The target is a CBS domain-containing protein from Streptomyces, possibly a single domain of it: MTPVQTRSDHPSTPPTADPHVWADMTVEVALAVMHGARTARLIILDADGRRTGLVTRTQLTGFRASPAYTDRARLSELSPAQAAPRP

The starting binder is a nanobody, numbered sequentially rather than by an antibody scheme: EVQLVESGGGLVRAGGSLRLSCAASLRVFTSPGATMGWFRQDPGKEREFVAAILLSVGLTSYPDSVKGRFTISKDNARNAVYLQMNNLKPEDTAVYYCAVVAKDSRDGVMKLYWGQGTQVTVSS

Computed backbone of the complex, before any changes:
């Protein structure tokens, strides 16, 4: 049995036990994931499975406090690639 | 390596229904953060999120395009999820892919696995 050799970790994509969520999932589901996994951070994936960011509980609770927030708001509204920050 | 097997695709008339199934060929560790979902892709278009479920508690997410028409559910005993698709429209035509994000028991790292896809065709 030959052990699997892994490449050295790349600084932008380190191995992690942090839960992953898709950007199209809601903020409410993401908070439920954090609660169940007892973690304060999640890795965000795009539809191709690429890691596009990291989100913290503080960022999510801050976003929940915004005037326009609804329980249908998606994580994609938080991503660094978000199309339109507020003026 | 985990293999995901999709089934239940096919040809259906607009307004009809299909039920997709996705079963993992190996046991997937279902920690509190594990999720399974469905994505779809038309030729020449980007892959689109369709549905996801948090396996530990069954919480779901859907885009507006399918909300109210599609329902994702899980079967813990079979290590599987289902996608009930009702009131199908021609624009739902695509290859549907199952996906899972779960911790790999060998190294404790969260990983993403994809199925090979099943065709859904909705005729007018």
């Amino acid at each position: 049995m030959t052990p699997v050799q892994t490449r050295s970790d790349h600084p932008s994509t380190p191995p992690t036990a942090d839960p992953h969520v898709w950007a199209d999932m809601t903020v409410e589901v993401a908070l439920a994931v954090m609660h169940g996994a007892r973690t304060a951070r999640l890795i965000i994936l795009d539809a191709d499975g690429r890691r596009t960011g990291l989100v913290t509980r503080t960022q999510l609770t801050g976003f929940r406090a915004s005037p326009a927030y609804t329980d249908r708001a998606r994580l994609s509204e938080l991503s660094p690639a978000q199309a339109a920050p507020r003026p | 390596e985990v293999q995901l097997v999709e089934s239940g695709g096919g040809l259906v008339r607009a307004g009809g229904s299909l039920r997709l199934s996705c079963a993992a060929s190996l046991r997937v560790f279902t920690s509190p953060g594990a999720t399974m979902g469905w994505f779809r892709q038309d030729p020449g278009k980007e892959r689109e999120f369709v549905a996801a479920i948090l396996l530990s508690v069954g919480l779901t997410s859907y885009p507006d395009s399918v909300k109210g028409r599609f329902t994702i559910s899980k079967d813990n005993a079979r290590n599987a999820v289902y996608l009930q698709m009702n009131n199908l429209k021609p624009e739902d035509t695509a290859v549907y892919y199952c996906a899972v994000v779960a911790k790999d028991s060998r190294d404790g790292v969260m990983k993403l696995y994809w199925g090979q896809g099943t065709q859904v065709t909705v005729s007018s």

The site includes the target's strand residues H20 and W22, the loops on either side, a helical face running from E28 to A37, and a loop around A47. The nanobody meets it with all three CDRs and part of its framework. All structures and binding effects here are computed, not measured. Each mutant is made from the best design so far, called the template, and compared with it.

What follows from L54->M, replacing a CDR2 leucine that rests on target A32 and V33? Predicted affinity is much lower. The mutant cannot be placed reliably, but this helical surface may suit a branched side chain better than a longer, more flexible one.

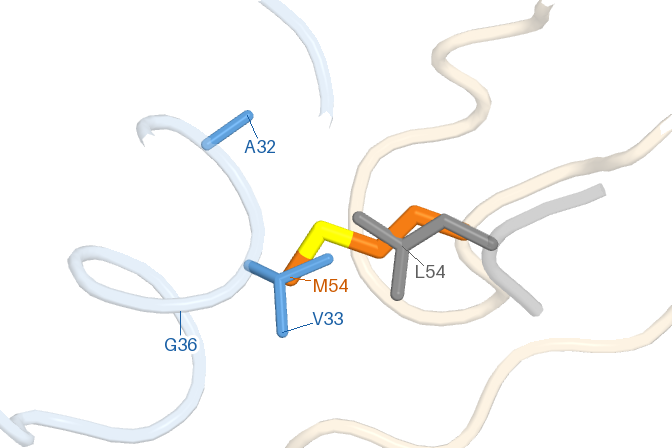
L54->M near target A32, V33 and G36, with the old side chain gray, the new one orange and target residues blue. These views use one predicted model apiece and draw its polar contacts as dashes; some don't hold up in repeat predictions, and the text doesn't count them.

Binder T35 in CDR1 touches target M25, while A102 in CDR3 has no steady partner, so how does T35->A/A102->L fare? The pair is predicted to destabilize the complex greatly. No dependable structure emerges, and either replacement could be responsible.

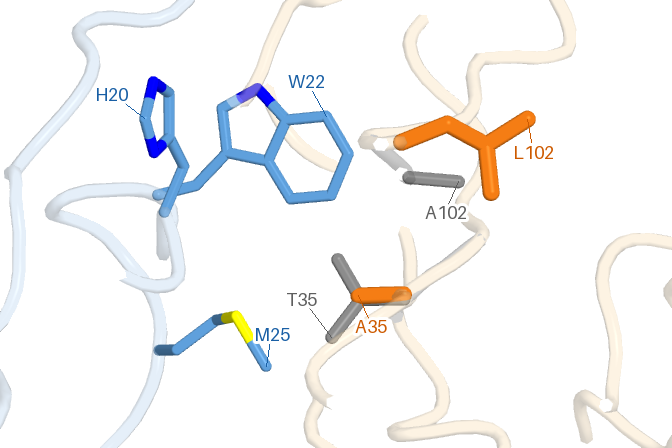
T35->A/A102->L overlaid on the template's pose, with target H20, W22 and M25.

What about G33->Y/L54->I, where the CDR1 glycine grazes target H20 and V33 and the leucine lies on target A32 and V33? This mutant has lower predicted affinity. Its binding geometry is uncertain, so the added ring and the shifted branch point both remain possible causes.

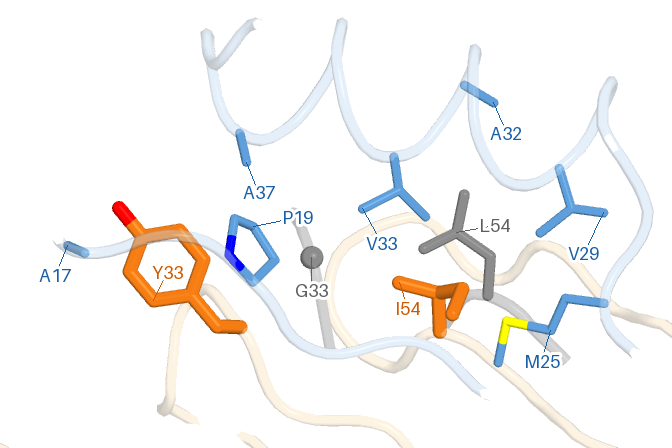
G33->Y/L54->I with target P19, V29, A32 and V33.

How does the complex respond to G37->R, at a CDR1 glycine in faint contact with target W22? Strong destabilization is predicted. The arginine's contacts are unresolved, but a long, charged side chain is probably hard to fit beside the target's indole ring.

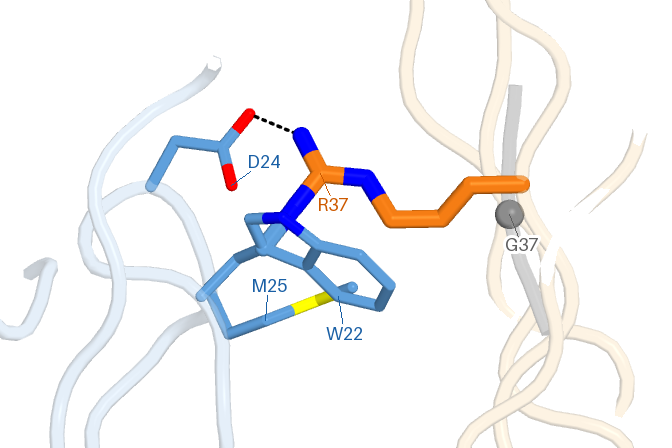
G37->R with target W22, D24 and M25.

What does G33->L do on its own, at the glycine that skims target H20 and V33? Predicted affinity is lower, and no clear pose forms. Both leucine and the earlier tyrosine add bulk, suggesting that this position needs glycine's small size or backbone freedom.

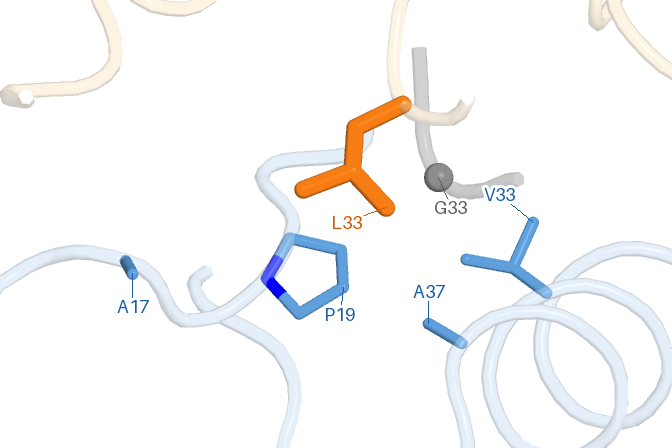
G33->L with target A17, P19, V33 and A37.

In CDR3, M110 lies against target A17, P19 and H20 and shares a backbone hydrogen bond with target T16, while binder L112 touches target G49. What is the effect of M110->W/L112->S? Predicted affinity is much higher, and this mutant becomes the template. W110 covers target D18, P19 and H20 without the backbone bond, and S112 has no steady contact. Binder A52 gains target W22, while binder P32 loses target A37. The broad indole plausibly suits the proline and histidine rings, though this mutant alone cannot divide the credit.

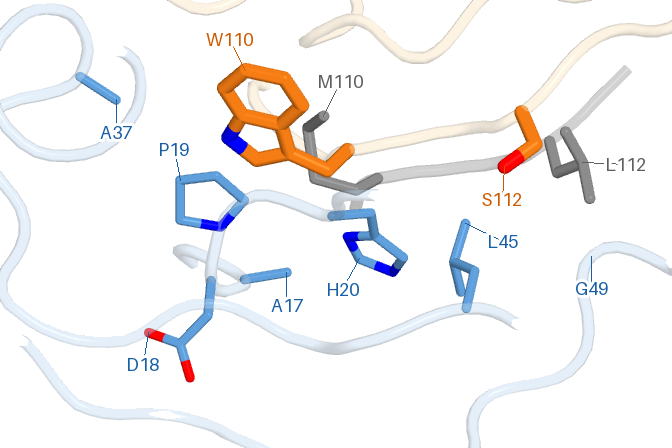
M110->W/L112->S with target D18, P19, H20 and G49.

With binder W110 now on target D18, P19 and H20, what comes of W110->K? The replacement is predicted to destabilize the complex severely, and it yields no reliable pose. Lysine could in principle pair with the aspartate, but this patch seems to favor a broad ring over a complementary charge.

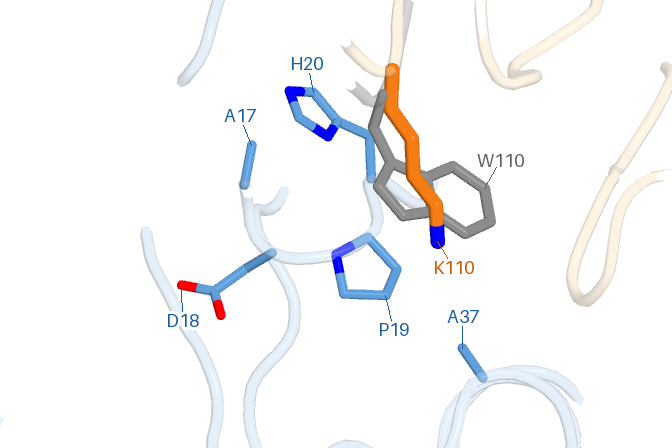
W110->K overlaid on the template's pose, with target D18, P19 and H20.

How does P32->V turn out, at a CDR1 proline that sits against target G36? It is predicted to stabilize the complex and is carried into the template. V32 reaches both G36 and A37 of the target. Binder F49, L54 and V101 gain target M25, V29 and L45, respectively, while binder T35 and R47 lose target M25 and A47. Valine may fit the small helix residues better, or removing the proline may let the loop settle differently.

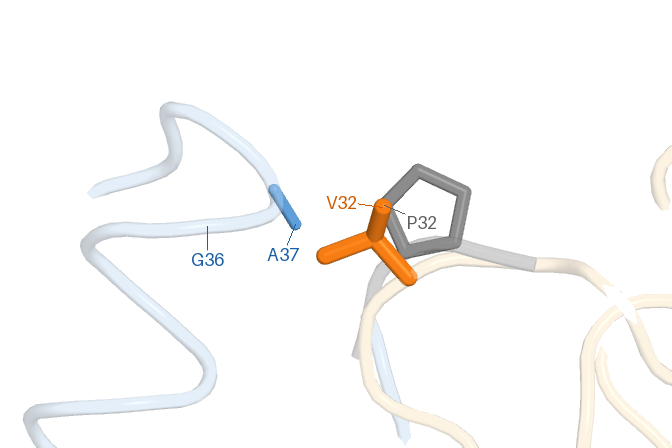
P32->V with target G36 and A37.

What happens with G37->S/L59->Q, given that the glycine brushes target W22 and the CDR2 leucine leans on target V29? Predicted affinity is far lower. Yet S37 hydrogen-bonds to target W22, and Q59 still meets target V29. Among other shifts, binder A52 loses target W22, binder L54 loses target V29, and binder Y62 loses its backbone hydrogen bond to target R74. Polar groups may disturb this largely nonpolar packing, although neither replacement is isolated.

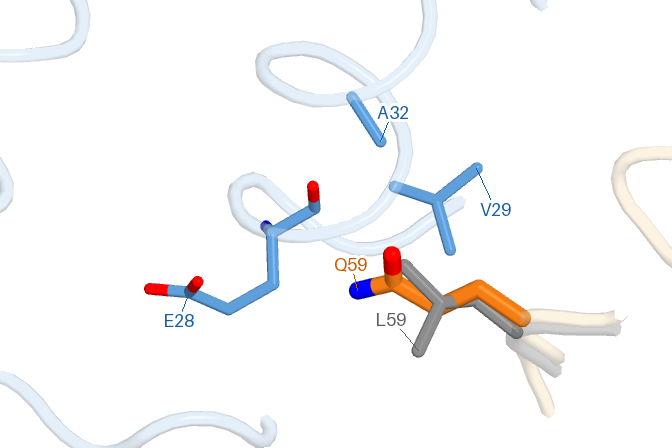
L59->Q with target E28, V29 and A32.

What if W110->M restores methionine in place of the ring lying on target D18, P19 and H20? The result is much lower predicted affinity. M110 regains its original contacts, including the backbone bond to target T16, while binder F49 and Y62 lose target M25 and R74, respectively. Since binder S112 is still present, tryptophan is the likely source of the earlier gain.

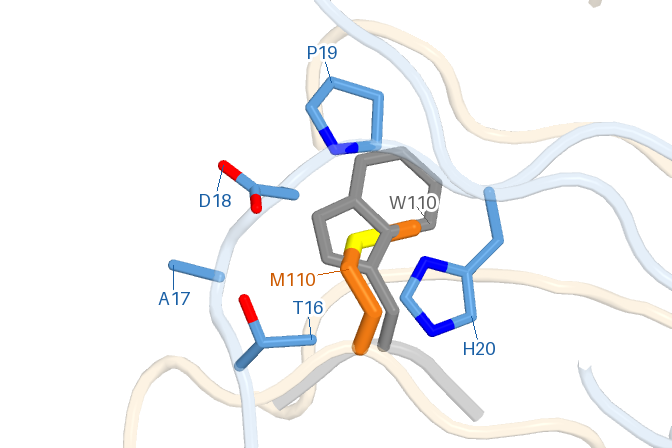
W110->M with target T16, A17, D18, P19 and H20.

Binder G33 only just reaches target V33, and binder L54 spans target V29, A32 and V33, so where does G33->R/L54->F lead? A large destabilization is predicted, with no trustworthy pose. Crowding against the helix would fit the earlier mutants at both positions, but the blame cannot be divided.

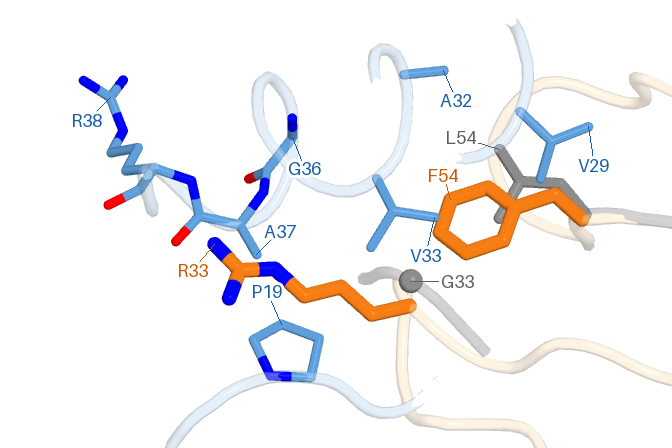
G33->R/L54->F overlaid on the template's pose, with target P19, V29, A32, V33 and A37.

What results from S61->G, at a CDR2 serine that hydrogen-bonds to the backbone of target D24 and touches target M25? Predicted affinity is sharply lower. Glycine makes no such bond and hardly reaches M25, which also loses contact with binder F49. The serine hydroxyl probably helps hold this target loop against the nanobody.

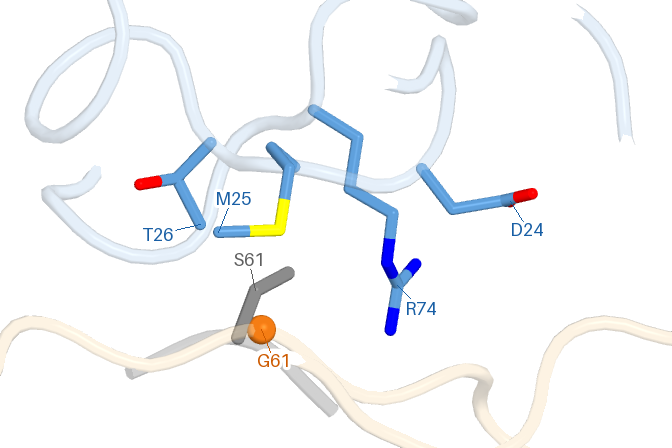
S61->G with target D24, M25, T26 and R74.

How does V32->I/G108->N compare, when the valine rests on target G36 and A37 and the CDR3 glycine grazes target T16? Predicted affinity is essentially unchanged, and the template stays. I32 keeps the same partners and N108 finds no steady one, so the added atoms seem to contribute little.

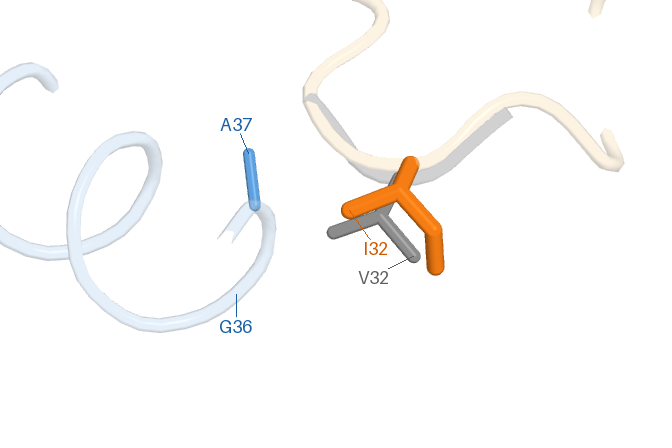
V32->I with target G36 and A37.

Binder G37 lightly touches target W22, and V101 in CDR3 nestles among target H20, W22 and L45. What does G37->H/V101->G bring? It is predicted to destabilize the complex strongly. H37 contacts target W22 and M25, but G101 keeps only a trace of contact with W22. Binder A52 loses target W22, and binder S61 loses target D24 and M25. Histidine may displace its neighbors while glycine leaves a hollow, and new CDR3 contacts with target P15 and T16 apparently do not compensate.

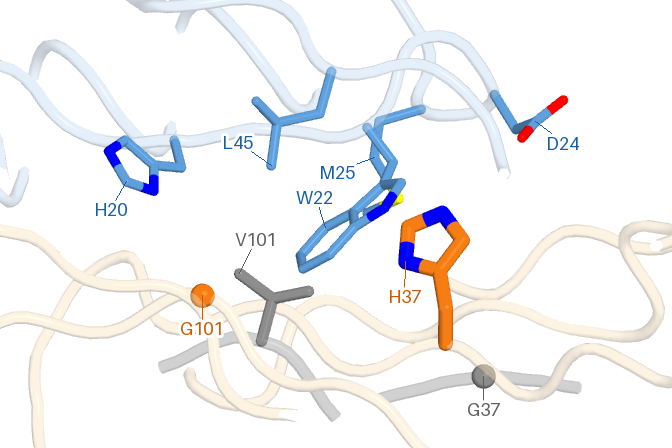
G37->H/V101->G with target H20, W22, M25 and L45.

And L54->Y/S61->A, replacing the leucine on target V29, A32 and V33 and the serine on target D24 and M25? Predicted affinity is much lower. Without a reliable structure the cause is uncertain, though tyrosine may fit the helix poorly and alanine lacks serine's hydrogen-bonding hydroxyl.

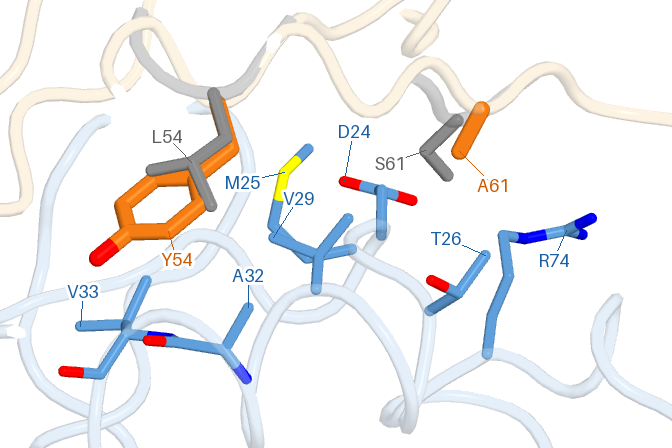
L54->Y/S61->A overlaid on the template's pose, with target D24, M25, V29, A32 and V33.

What does L59->N do to a binder whose leucine lies against target V29? This mutant's predicted affinity is lower. N59 scarcely reaches the valine, and binder W114 loses target A47 as binder R47 regains it. A polar amide is probably a poorer partner for valine, which is also consistent with the earlier glutamine mutant.

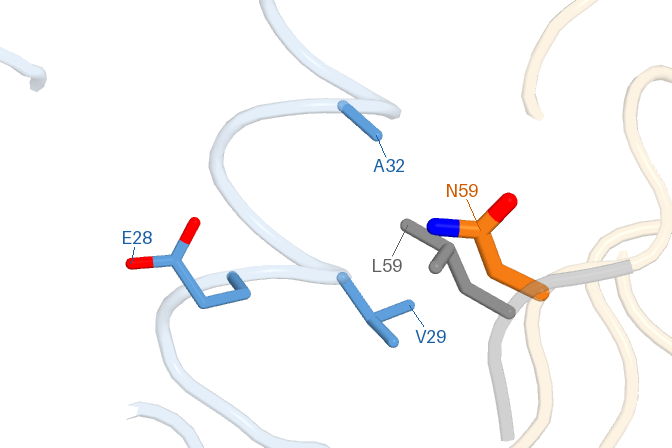
L59->N with target E28, V29 and A32.

How does A52->L perform, at a CDR2 alanine touching target W22 and M25? It is predicted to destabilize the complex greatly. L52 keeps both partners, but binder F49 and S61 lose target M25, and binder V101 loses target L45. The larger side chain likely props the surrounding surfaces apart.

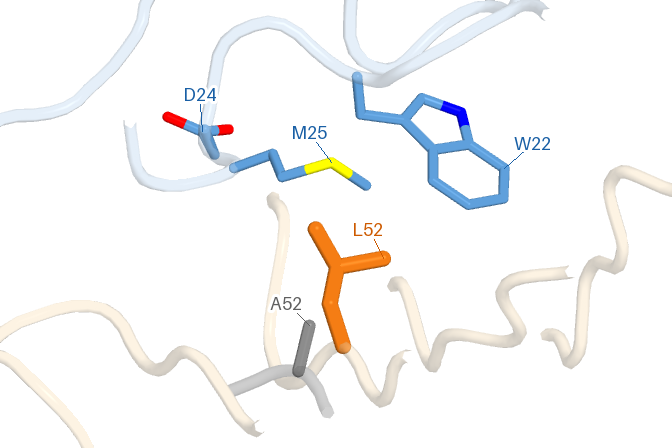
A52->L with target W22, D24 and M25.

The best design overall carries P32->V/M110->W/L112->S, with a confidently modelled interface and much higher predicted affinity than the start: EVQLVESGGGLVRAGGSLRLSCAASLRVFTSVGATMGWFRQDPGKEREFVAAILLSVGLTSYPDSVKGRFTISKDNARNAVYLQMNNLKPEDTAVYYCAVVAKDSRDGVWKSYWGQGTQVTVSS

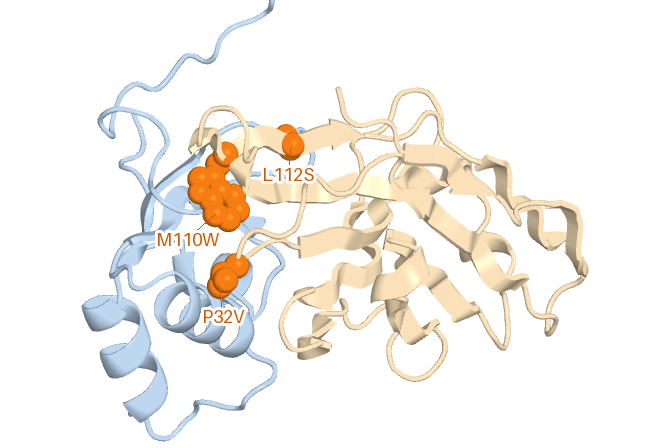
The final complex, with the target pale blue, the binder pale orange and side chains that differ from the start as orange spheres.

For this target, the predictions favor closely fitted, mostly nonpolar contacts. Binder position 110 does best with tryptophan over target D18, P19 and H20, rather than methionine or lysine. Along the target helix, they favor valine (or perhaps isoleucine) at binder position 32 and leucines at 54 and 59. Around target W22 and M25, the preferred binder keeps G37 and A52 small, V101 hydrophobic and S61 able to hydrogen-bond to the target backbone. Framework F39 and F49 also contact this patch but are untested. The predictions argue against extra bulk at binder positions 33, 37 and 52, reshaping 54, polar amides at 59 and removing the hydroxyl at 61.